# Editing an antibody Fv against archaeal Gar1

The target, H/ACA RNA-protein complex protein Gar1 from a Candidatus Bathyarchaeota archaeon: MRRIGRVLHMSPSEKAVIKTSRPLRIGENVFDENKKFVGKVFDVFGPVRTPYVEVDVKNRRASDLIGKMLYQLPSKRKKRSKKRK

The starting Fv: VH: DVQLQESGPSLVKPSQTLSLTCSVTGDSFSRRLWSWIRKFPGNRLEYMGYVSPDGKTSYNPSLKSRISITRDTSKNQYYLDLNSVTTEDTATYYCANNRLDYWGQGTLVTVSA VL: DIVLTQSPATLSVTPGNSVSLSCRASQSIIEFLHWYQQKSHESPRLLIKFASTLESGIPSRFSGSGSGTDFTLSINSVETEDFGMYFCQQSYSNPVTFGGGTKLEIK

The predicted pose of the binder on its target:
């Protein structure tokens, strides 16, 4: 698993907010430290190099995740990405 | 680019319901959160609430039980209903996206007998 | 609710001079603070997002700084089109709130 960042707070749209330097795409799956599905990337915003990411948390409140580290899992068909798009 | 346009009556009587429509143009309506904001005489801005893509709402507690925000994805429109208005609800009403970087032009609604 | 306190309420300036406008939050909002300009009969216009990021199309004489609770909007060499109202807004938590505004007027 790759660390993406700790949950800083719950946004006004009730999503978990993390600050990350990793490229994340809207709709990407997000997991907890036990590889359990947490939710999907809802939005990416803020500074270009270290953006904020909102995660739409499923089956629990985003506020319950404050302080917890979130992760992405490598895929078997993982593509190399360069910053750019 | 997203464009927003408010429409509805400019005069509402006390105790009635204030009802406004926001028409949205652009190809992201069904995936975004949409907001209402108002500006009172004296330049005080108040965030009223939003509606999400799946129809969930979040309202400013100052307005709870009086406010309803709904949407119609087939028309690319969303709506504000504010019940039991008083003269203190006289304001310019704006629709906007959730990030508040796209705003409608605003519509003045006066509450007067 | 997070209270945003803007100061001064009114700021008189001669064009060509530089000014700074203050916004203070009642708790830390990290950098989730945005600045808007509003002229008479217009909608608010986003100037600065996330404390210091200049919005596309906004002149470079505008800049923002700060984090946590204390934020500043700076205008270097004020031009006549800059006069109007300035608001800060936080997007850290519900409900979204605005500051009370600073009126920038000609001296």
């Amino acid at each position: 698993m790759r660390r993406i960042g700790r949950v800083l707070h719950m946004s006004p749209s009730e999503k978990a907010v993390i600050k990350t330097s990793r490229p994340l795409r809207i709709g990407e799956n997000v997991f907890d430290e036990n590889k359990k599905f947490v939710g999907k990337v809802f939005d990416v915003f803020g500074p270009v190099r270290t953006p904020y990411v909102e995660v739409d948390v499923k089956n629990r409140r985003a506020s319950d995740l404050i302080g917890k580290m979130l992760y992405q899992l490598p895929s078997k068909r993982k593509k190399r990405s360069k910053k750019r798009k | 680019d997203v464009q927003l346009q408010e429409s509805g009556p400019s005069l509402v009587k006390p105790s009635q319901t204030l009802s406004l429509t926001c028409s949205v143009t652009g190809d992201s309506f069904s995936r975004r959160l949409w907001s209402w904001i108002r500006k009172f005489p004296g330049n005080r801005l108040e965030y009223m609430g939003y509606v999400s893509p799946d129809g969930k709402t979040s309202y400013n507690p100052s307005l709870k039980s009086r406010i309803s925000i709904t949407r119609d994805t087939s028309k690319n429109q969303y709506y504000l209903d504010l019940n039991s208005v008083t003269t203190e609800d006289t304001a310019t009403y704006y629709c906007a996206n959730n990030r508040l970087d796209y705003w409608g032009q605003g519509t003045l609604v006066t509450v007067s007998a | 609710d997070i209270v945003l306190t803007q100061s001064p309420a009114t700021l008189s300036v001669t064009p060509g001079n530089s000014v700074s406008l203050s916004c203070r939050a009642s708790q830390s909002i990290i950098e989730f603070l945005h600045w808007y300009q509003q002229k008479s009969h217009e909608s608010p216009r986003l100037l600065i997002k996330f404390a210091s990021t200049l919005e596309s199309g906004i002149p470079s004489r505008f800049s923002g700084s700060g984090s946590g609770t204390d934020f500043t909007l700076s205008i270097n060499s004020v031009e006549t089109e800059d006069f109007g109202m300035y608001f800060c807004q936080q997007s850290y938590s519900n409900p979204v709130t605005f500051g009370g505004g600073t009126k920038l007027e000609i001296k």

The site lay mostly on target strands, with aromatics (Phe42, Phe45, Tyr52), charged residues (Lys19, Asp43, Glu54) and loops at Pro12–Ser13 and Gly46–Pro47. HC and LC mark the antibody's heavy and light chains, each numbered sequentially, and "the parent" means the best design at that point. All structures and binding effects here were computed, and none were measured.

## LC tyrosine 92 to asparagine, LC valine 96 to proline

In CDR-L3, LC Tyr92 lay against target His9 and made a backbone hydrogen bond to it, while LC Val96 touched target Pro12. Predicted binding was greatly reduced. The variant had no reliable pose; losing the ring or constraining the loop with proline could each have contributed.

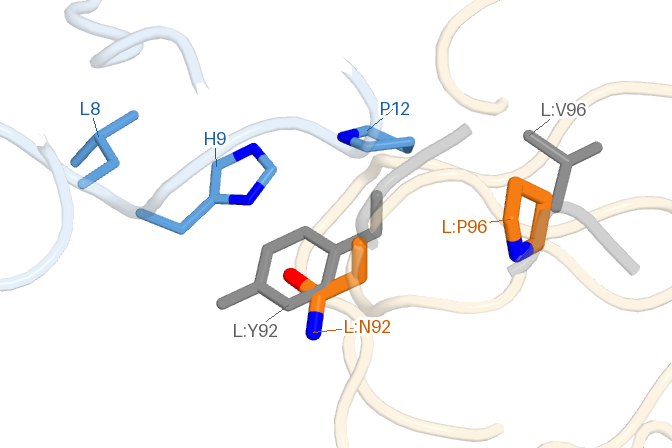
LC tyrosine 92 to asparagine and valine 96 to proline near target Leu8, His9 and Pro12, with old side chains gray, new ones orange and target residues blue. Each close-up shows one of several predicted models, with close polar atoms joined by dashes; the text follows the consensus of the predictions, so the two can differ.

## HC tyrosine 50 to phenylalanine, HC arginine 99 to asparagine

HC Tyr50 in CDR-H2 rested on target Ser13. HC Arg99 in CDR-H3 formed salt bridges with target Asp43 and Glu54 and leaned on Phe45. The variant scored below the parent, and its pose was uncertain. Short, neutral asparagine cannot form salt bridges, which seemed a likelier cost than the missing tyrosine hydroxyl.

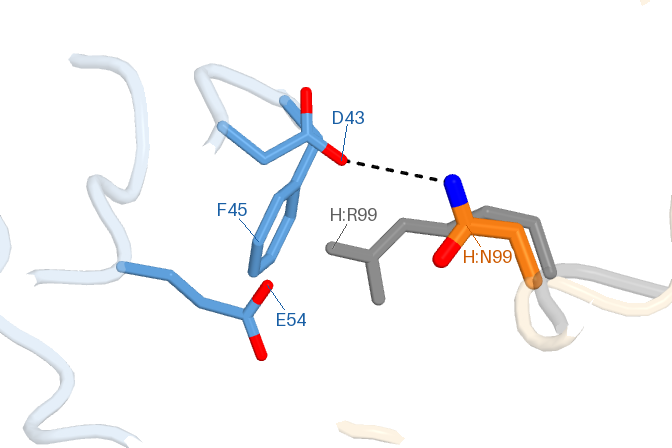
HC arginine 99 to asparagine, with target Asp43, Phe45 and Glu54.

## LC serine 93 to glycine

LC Ser93 only grazed target Met10 and Pro12. Predicted binding was essentially unchanged. Glycine still brushed Pro12, and HC Tyr50 gained a hydrogen bond to the target Ser13 backbone. The serine side chain apparently contributed little.

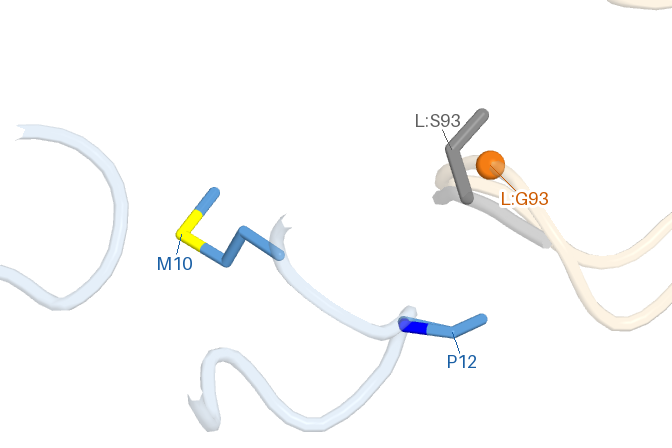
LC serine 93 to glycine, with target Met10 and Pro12.

## HC tyrosine 50 to leucine, LC asparagine 94 to alanine

HC Tyr50 contacted target Ser13, and LC Asn94 sat against target Pro12, hydrogen bonding to its backbone. Predicted binding improved, and this variant became the parent.

HC Leu50 kept the Ser13 contact, LC Ala94 only skimmed Pro12, and HC Ser58 now hydrogen bonded to the Pro12 backbone. Smaller side chains may have let this target loop settle differently, though neither edit was tested alone.

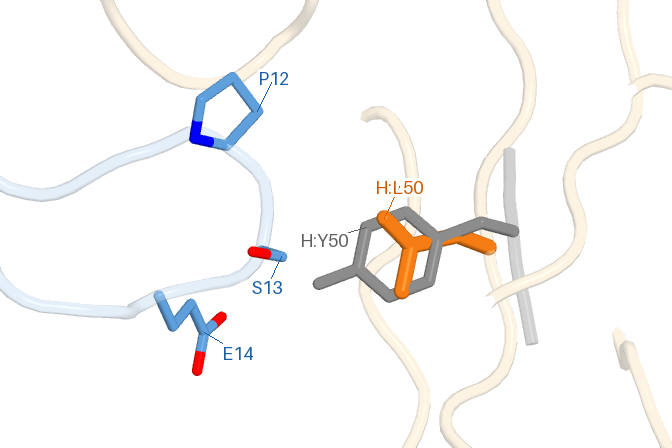
HC tyrosine 50 to leucine, with target Pro12, Ser13 and Glu14.

## LC serine 91 to glutamate

LC Ser91 made glancing contact with target His9 and Pro12. The variant scored level with the parent. Glutamate brushed target Pro12 and Phe45 but found no salt bridge, so its charge seemingly added little.

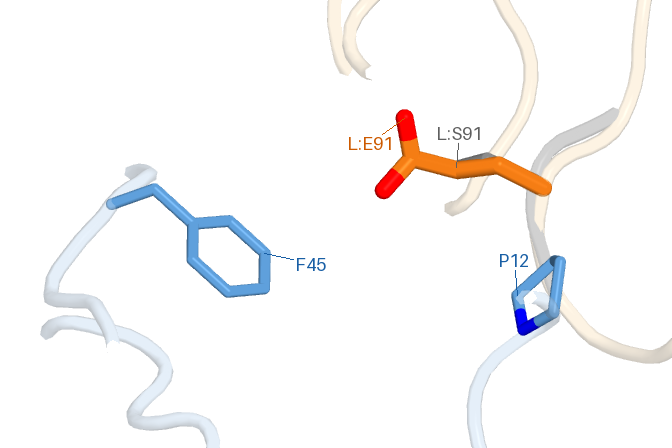
LC serine 91 to glutamate, with target Pro12 and Phe45.

## HC arginine 99 to tyrosine, LC tyrosine 92 to leucine

HC Arg99 bridged target Asp43 and Glu54, and LC Tyr92 covered target His9. The pair came out far behind in the prediction. LC Leu92 preserved both the packing and the backbone bond to His9, whereas HC Tyr99 offered only a hydrogen bond to Asp43. That pointed to the lost charge pairing as the main cost.

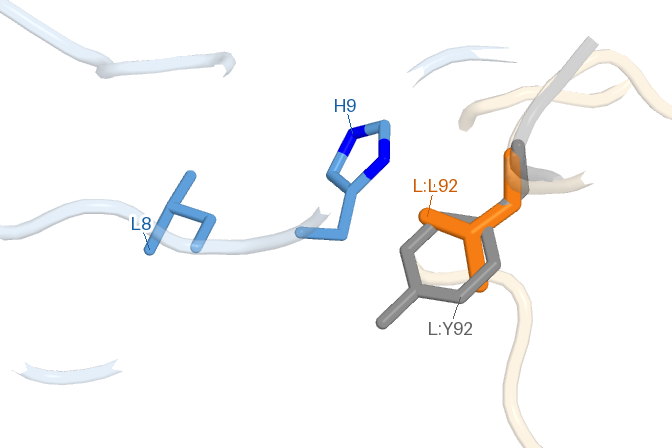
LC tyrosine 92 to leucine, with target Leu8 and His9.

## HC leucine 33 to tyrosine, LC phenylalanine 50 to isoleucine

HC Leu33 in CDR-H1 touched target Phe42, and LC Phe50 in CDR-L2 lay over target Phe45 and Gly46. The combination was computed to be unfavorable.

HC Tyr33 kept Phe42, reached target Ser13 and Lys15, and hydrogen bonded to the lysine. LC Ile50 kept Phe45 but traded Gly46 for target Tyr52. Meanwhile HC Ser58 lost its bond to target Pro12, and HC Arg99 came off Phe45. The new contacts may have come at the expense of the surrounding fit.

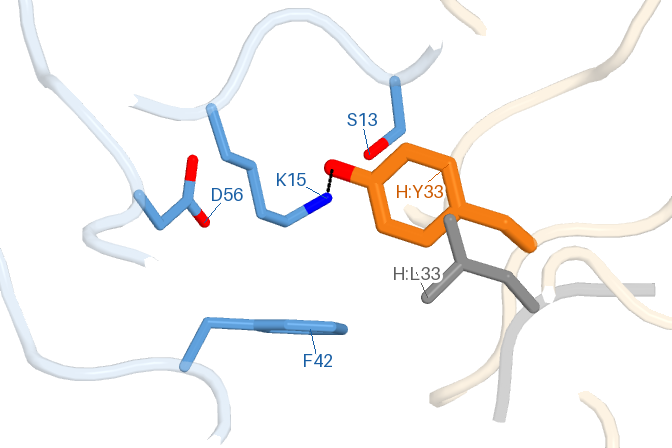
HC leucine 33 to tyrosine, with target Ser13, Lys15, Phe42 and Asp56.

## HC arginine 99 to glutamine, LC glutamate 31 to aspartate

HC Arg99 paired with target Asp43 and Glu54. LC Glu31 in CDR-L1 paired with target Lys19 and both touched and hydrogen bonded to target Tyr52. Predicted binding fell sharply.

HC Gln99 retained just a hydrogen bond to Asp43. LC Asp31 held Tyr52 but lost Lys19, presumably because it was too short. With salt bridges gone on both chains, the cost could not be divided between the edits.

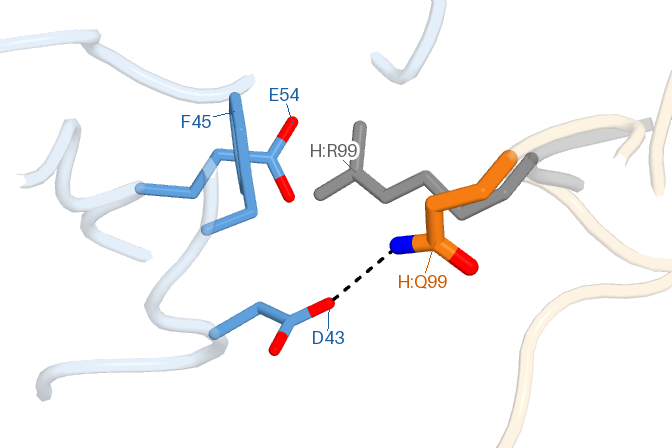
HC arginine 99 to glutamine, with target Asp43, Phe45 and Glu54.

## HC leucine 50 to tyrosine, LC tyrosine 92 to glutamine

HC Leu50 met target Ser13, and LC Tyr92 met target His9. This variant scored below the parent. LC Gln92 kept the His9 contacts, and HC Tyr50 added a hydrogen bond to the Ser13 backbone, but HC Ser58 lost its bond to target Pro12. A flexible, polar glutamine may cover histidine less well than a ring does.

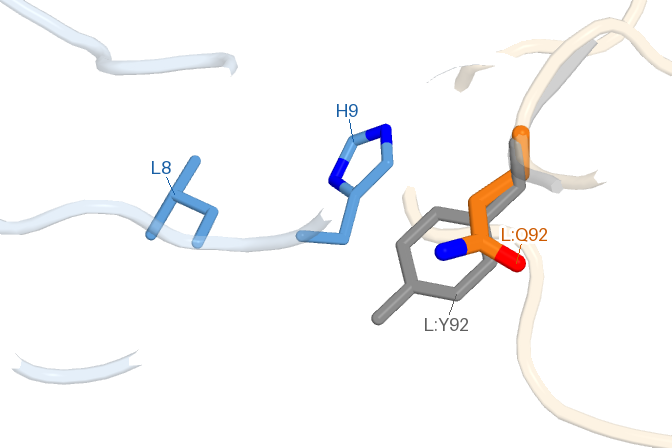
LC tyrosine 92 to glutamine, with target Leu8 and His9.

## HC arginine 99 to phenylalanine, LC phenylalanine 32 to tyrosine

HC Arg99 engaged the target's Asp43–Glu54 pair, while LC Phe32 nestled among target His9, Val17, Phe45 and Tyr52. The edits were computed to be strongly unfavorable, and no dependable pose emerged. Removing the charge and putting a hydroxyl into a largely nonpolar patch were both plausible causes.

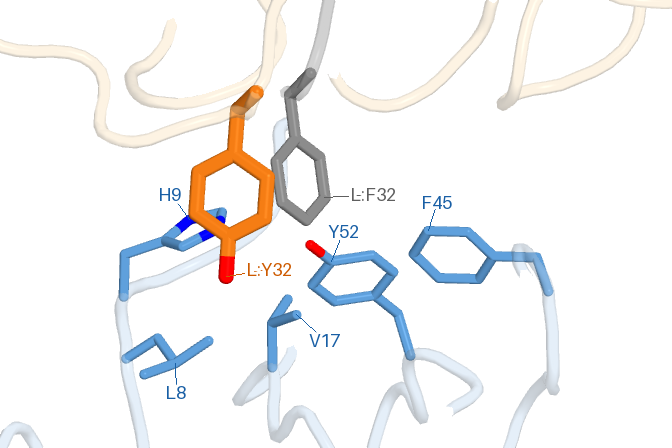
LC phenylalanine 32 to tyrosine, with target Leu8, His9, Val17, Phe45 and Tyr52.

## LC threonine 53 to leucine

LC Thr53 in CDR-L2 had no persistent contact with the target. The variant came out ahead in the prediction and became the parent. Leucine reached target Gly46. Glycine leaves its backbone exposed, so a longer nonpolar side chain probably buried surface that threonine had left open.

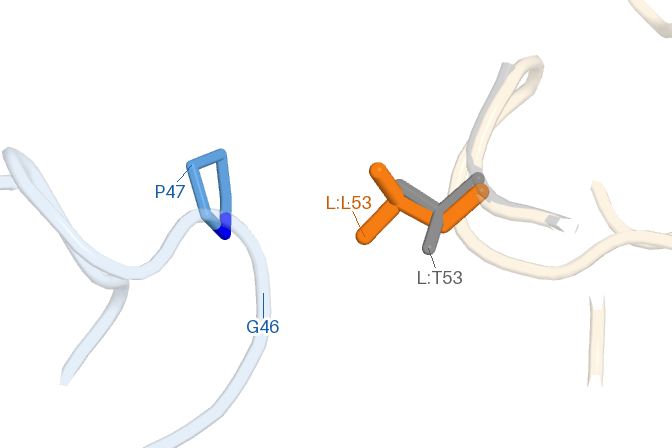
LC threonine 53 to leucine, with target Gly46 and Pro47.

## HC leucine 50 to tyrosine, LC serine 93 to alanine

HC Leu50 rested on target Ser13, and LC Ser93 skimmed target Met10 and Pro12. Predicted binding stayed about the same.

LC Ala93 remained peripheral, and HC Tyr50 again bonded to the Ser13 backbone. HC Lys56 gained a salt bridge to target Glu14, while HC Pro53 left target Phe42. Since tyrosine was tolerated here, LC Gln92 looked the likelier cause of the earlier drop with HC Tyr50.

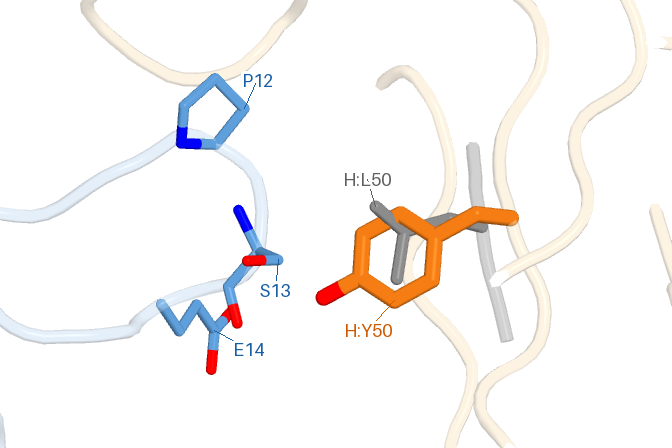
HC leucine 50 to tyrosine, with target Pro12, Ser13 and Glu14.

## LC tyrosine 92 to phenylalanine

LC Tyr92 held target His9 through packing and a backbone hydrogen bond. The edit was computed to be neutral, so it was not kept. Phenylalanine made the same contacts, suggesting that the hydroxyl was dispensable.

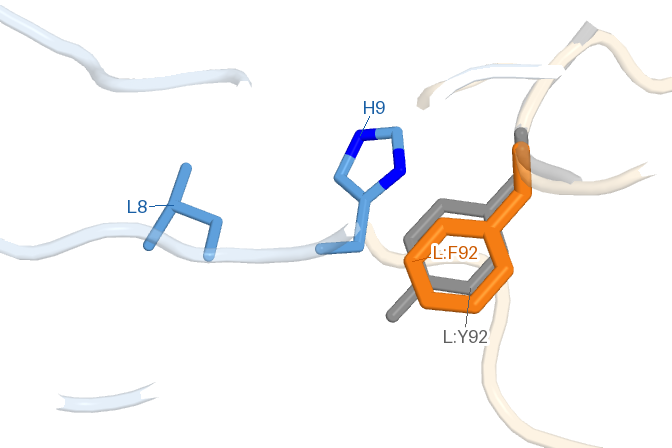
LC tyrosine 92 to phenylalanine, with target Leu8 and His9.

## LC isoleucine 30 to leucine, LC phenylalanine 32 to tyrosine

In this parent, LC Ile30 lightly touched target Leu8, His9 and Tyr52, and LC Phe32 fitted against target His9, Val17, Phe45 and Tyr52. The variant scored far below the parent.

LC Leu30 grazed only Leu8. LC Tyr32 hydrogen bonded to His9 and stayed against it and Tyr52, but lost Val17 and Phe45. Accommodating the hydroxyl probably pulled the ring off the nonpolar patch, although the leucine may have contributed.

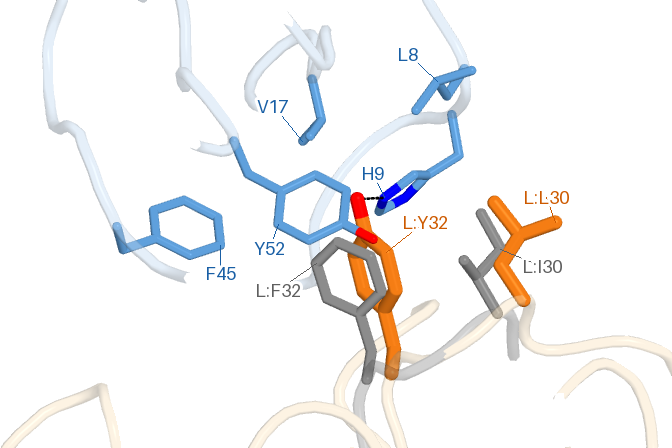
LC isoleucine 30 to leucine and phenylalanine 32 to tyrosine, with target Leu8, His9, Val17, Phe45 and Tyr52.

## HC arginine 99 to tyrosine, LC glutamate 31 to tryptophan

HC Arg99 formed salt bridges with target Asp43 and Glu54, as LC Glu31 did with target Lys19. Predicted binding was much reduced, and the binder could not be placed reliably. Bulky neutral rings were probably poor partners for these charged groups.

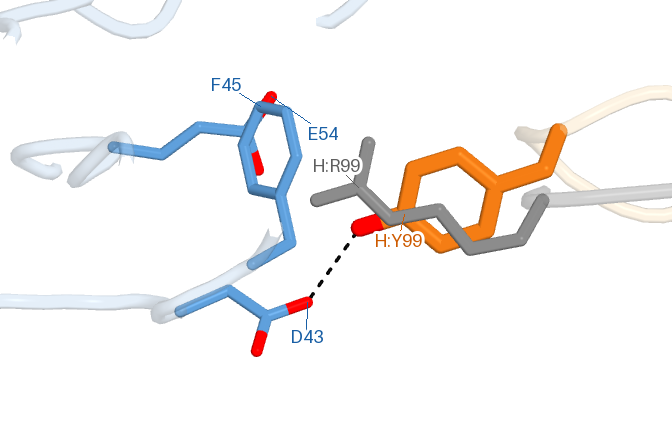
HC arginine 99 to tyrosine, with target Asp43, Phe45 and Glu54.

## HC serine 58 to histidine, LC serine 93 to leucine

HC Ser58 hydrogen bonded to the target Pro12 backbone, and LC Ser93 brushed target Met10 and Pro12. The variant came out even in the prediction. HC His58 bonded to the target Ser13 backbone instead and touched Ser13 and Glu14, while LC Leu93 stayed marginal. One backbone bond apparently stood in for another.

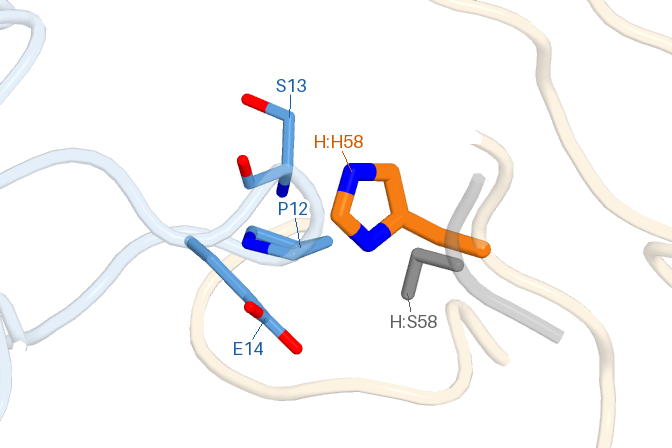
HC serine 58 to histidine, with target Pro12, Ser13 and Glu14.

## HC leucine 50 to phenylalanine, HC arginine 99 to proline

HC Leu50 contacted target Ser13, and HC Arg99 spanned target Asp43, Glu54 and Phase-adjacent Phe45. The pair was computed to be highly unfavorable, with no trustworthy pose. Proline removed the charge and may also have distorted the short CDR-H3, making it the likelier cause.

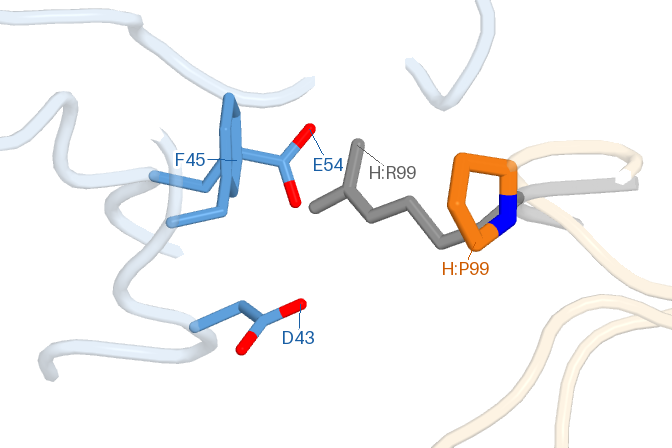
HC arginine 99 to proline, with target Asp43, Phe45 and Glu54.

## HC leucine 33 to isoleucine, LC tyrosine 92 to phenylalanine

HC Leu33 lay against target Phe42, and LC Tyr92 against target His9. Predicted binding improved, and both edits were carried forward.

Both new residues kept the same partners, so the contacts did not explain the gain. LC Phe92 alone had been neutral on this parent, which pointed to HC Ile33, alone or in combination. Its branching may have fitted the Phe42 ring better.

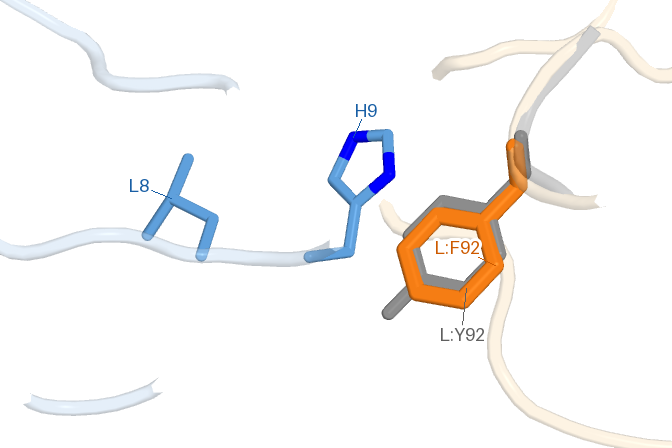
LC tyrosine 92 to phenylalanine, with target Leu8 and His9.

## The resulting design and what the predictions favor

The best design overall: VH: DVQLQESGPSLVKPSQTLSLTCSVTGDSFSRRIWSWIRKFPGNRLEYMGLVSPDGKTSYNPSLKSRISITRDTSKNQYYLDLNSVTTEDTATYYCANNRLDYWGQGTLVTVSA VL: DIVLTQSPATLSVTPGNSVSLSCRASQSIIEFLHWYQQKSHESPRLLIKFASLLESGIPSRFSGSGSGTDFTLSINSVETEDFGMYFCQQSFSAPVTFGGGTKLEIK

It carried HC Ile33 and Leu50 with LC Leu53, Phe92 and Ala94. Its predicted binding was far above the starting design's, and its interface was modelled with confidence. LC Leu53 here touched both target Gly46 and Pro47.

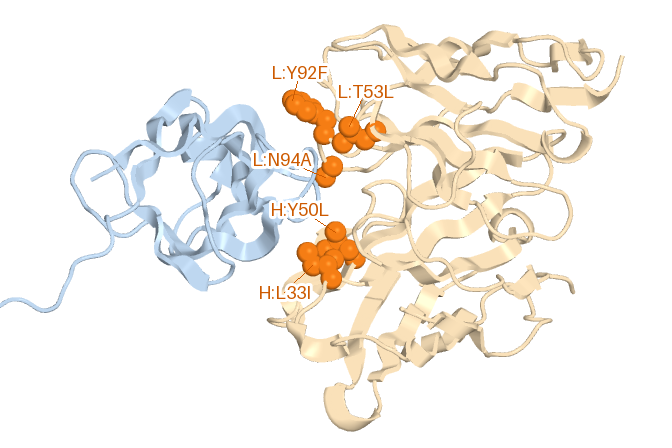
The whole final complex, with the target pale blue, the binder pale orange and side chains that differ from the start as orange spheres.

The predictions favor matched charges beside a nonpolar center: arginine at HC 99 for target Asp43 and Glu54, glutamate at LC 31 for target Lys19, and phenylalanine at LC 32 against target Val17 and Phe45. Every variant that replaced one of these scored lower, although each also carried another edit.

Around that center, they favor branched nonpolar residues at HC 33 for target Phe42 and at LC 53 for the target's Gly46 loop. Aromatic rings suited LC 92 over target His9 and LC 50 over target Phe45. Near target Pro12 and Ser13, HC Leu50 with LC Ala94 was favored, but HC 50, HC 58, LC 91 and LC 93 all tolerated alternatives. HC Asp54 remained close to the like-charged target Asp56, a possible repulsion that went untested.

The predictions argue against neutralizing or shortening the salt-bridging side chains, adding a hydroxyl at LC 32, and gaining hydrogen bonds at the expense of existing packing.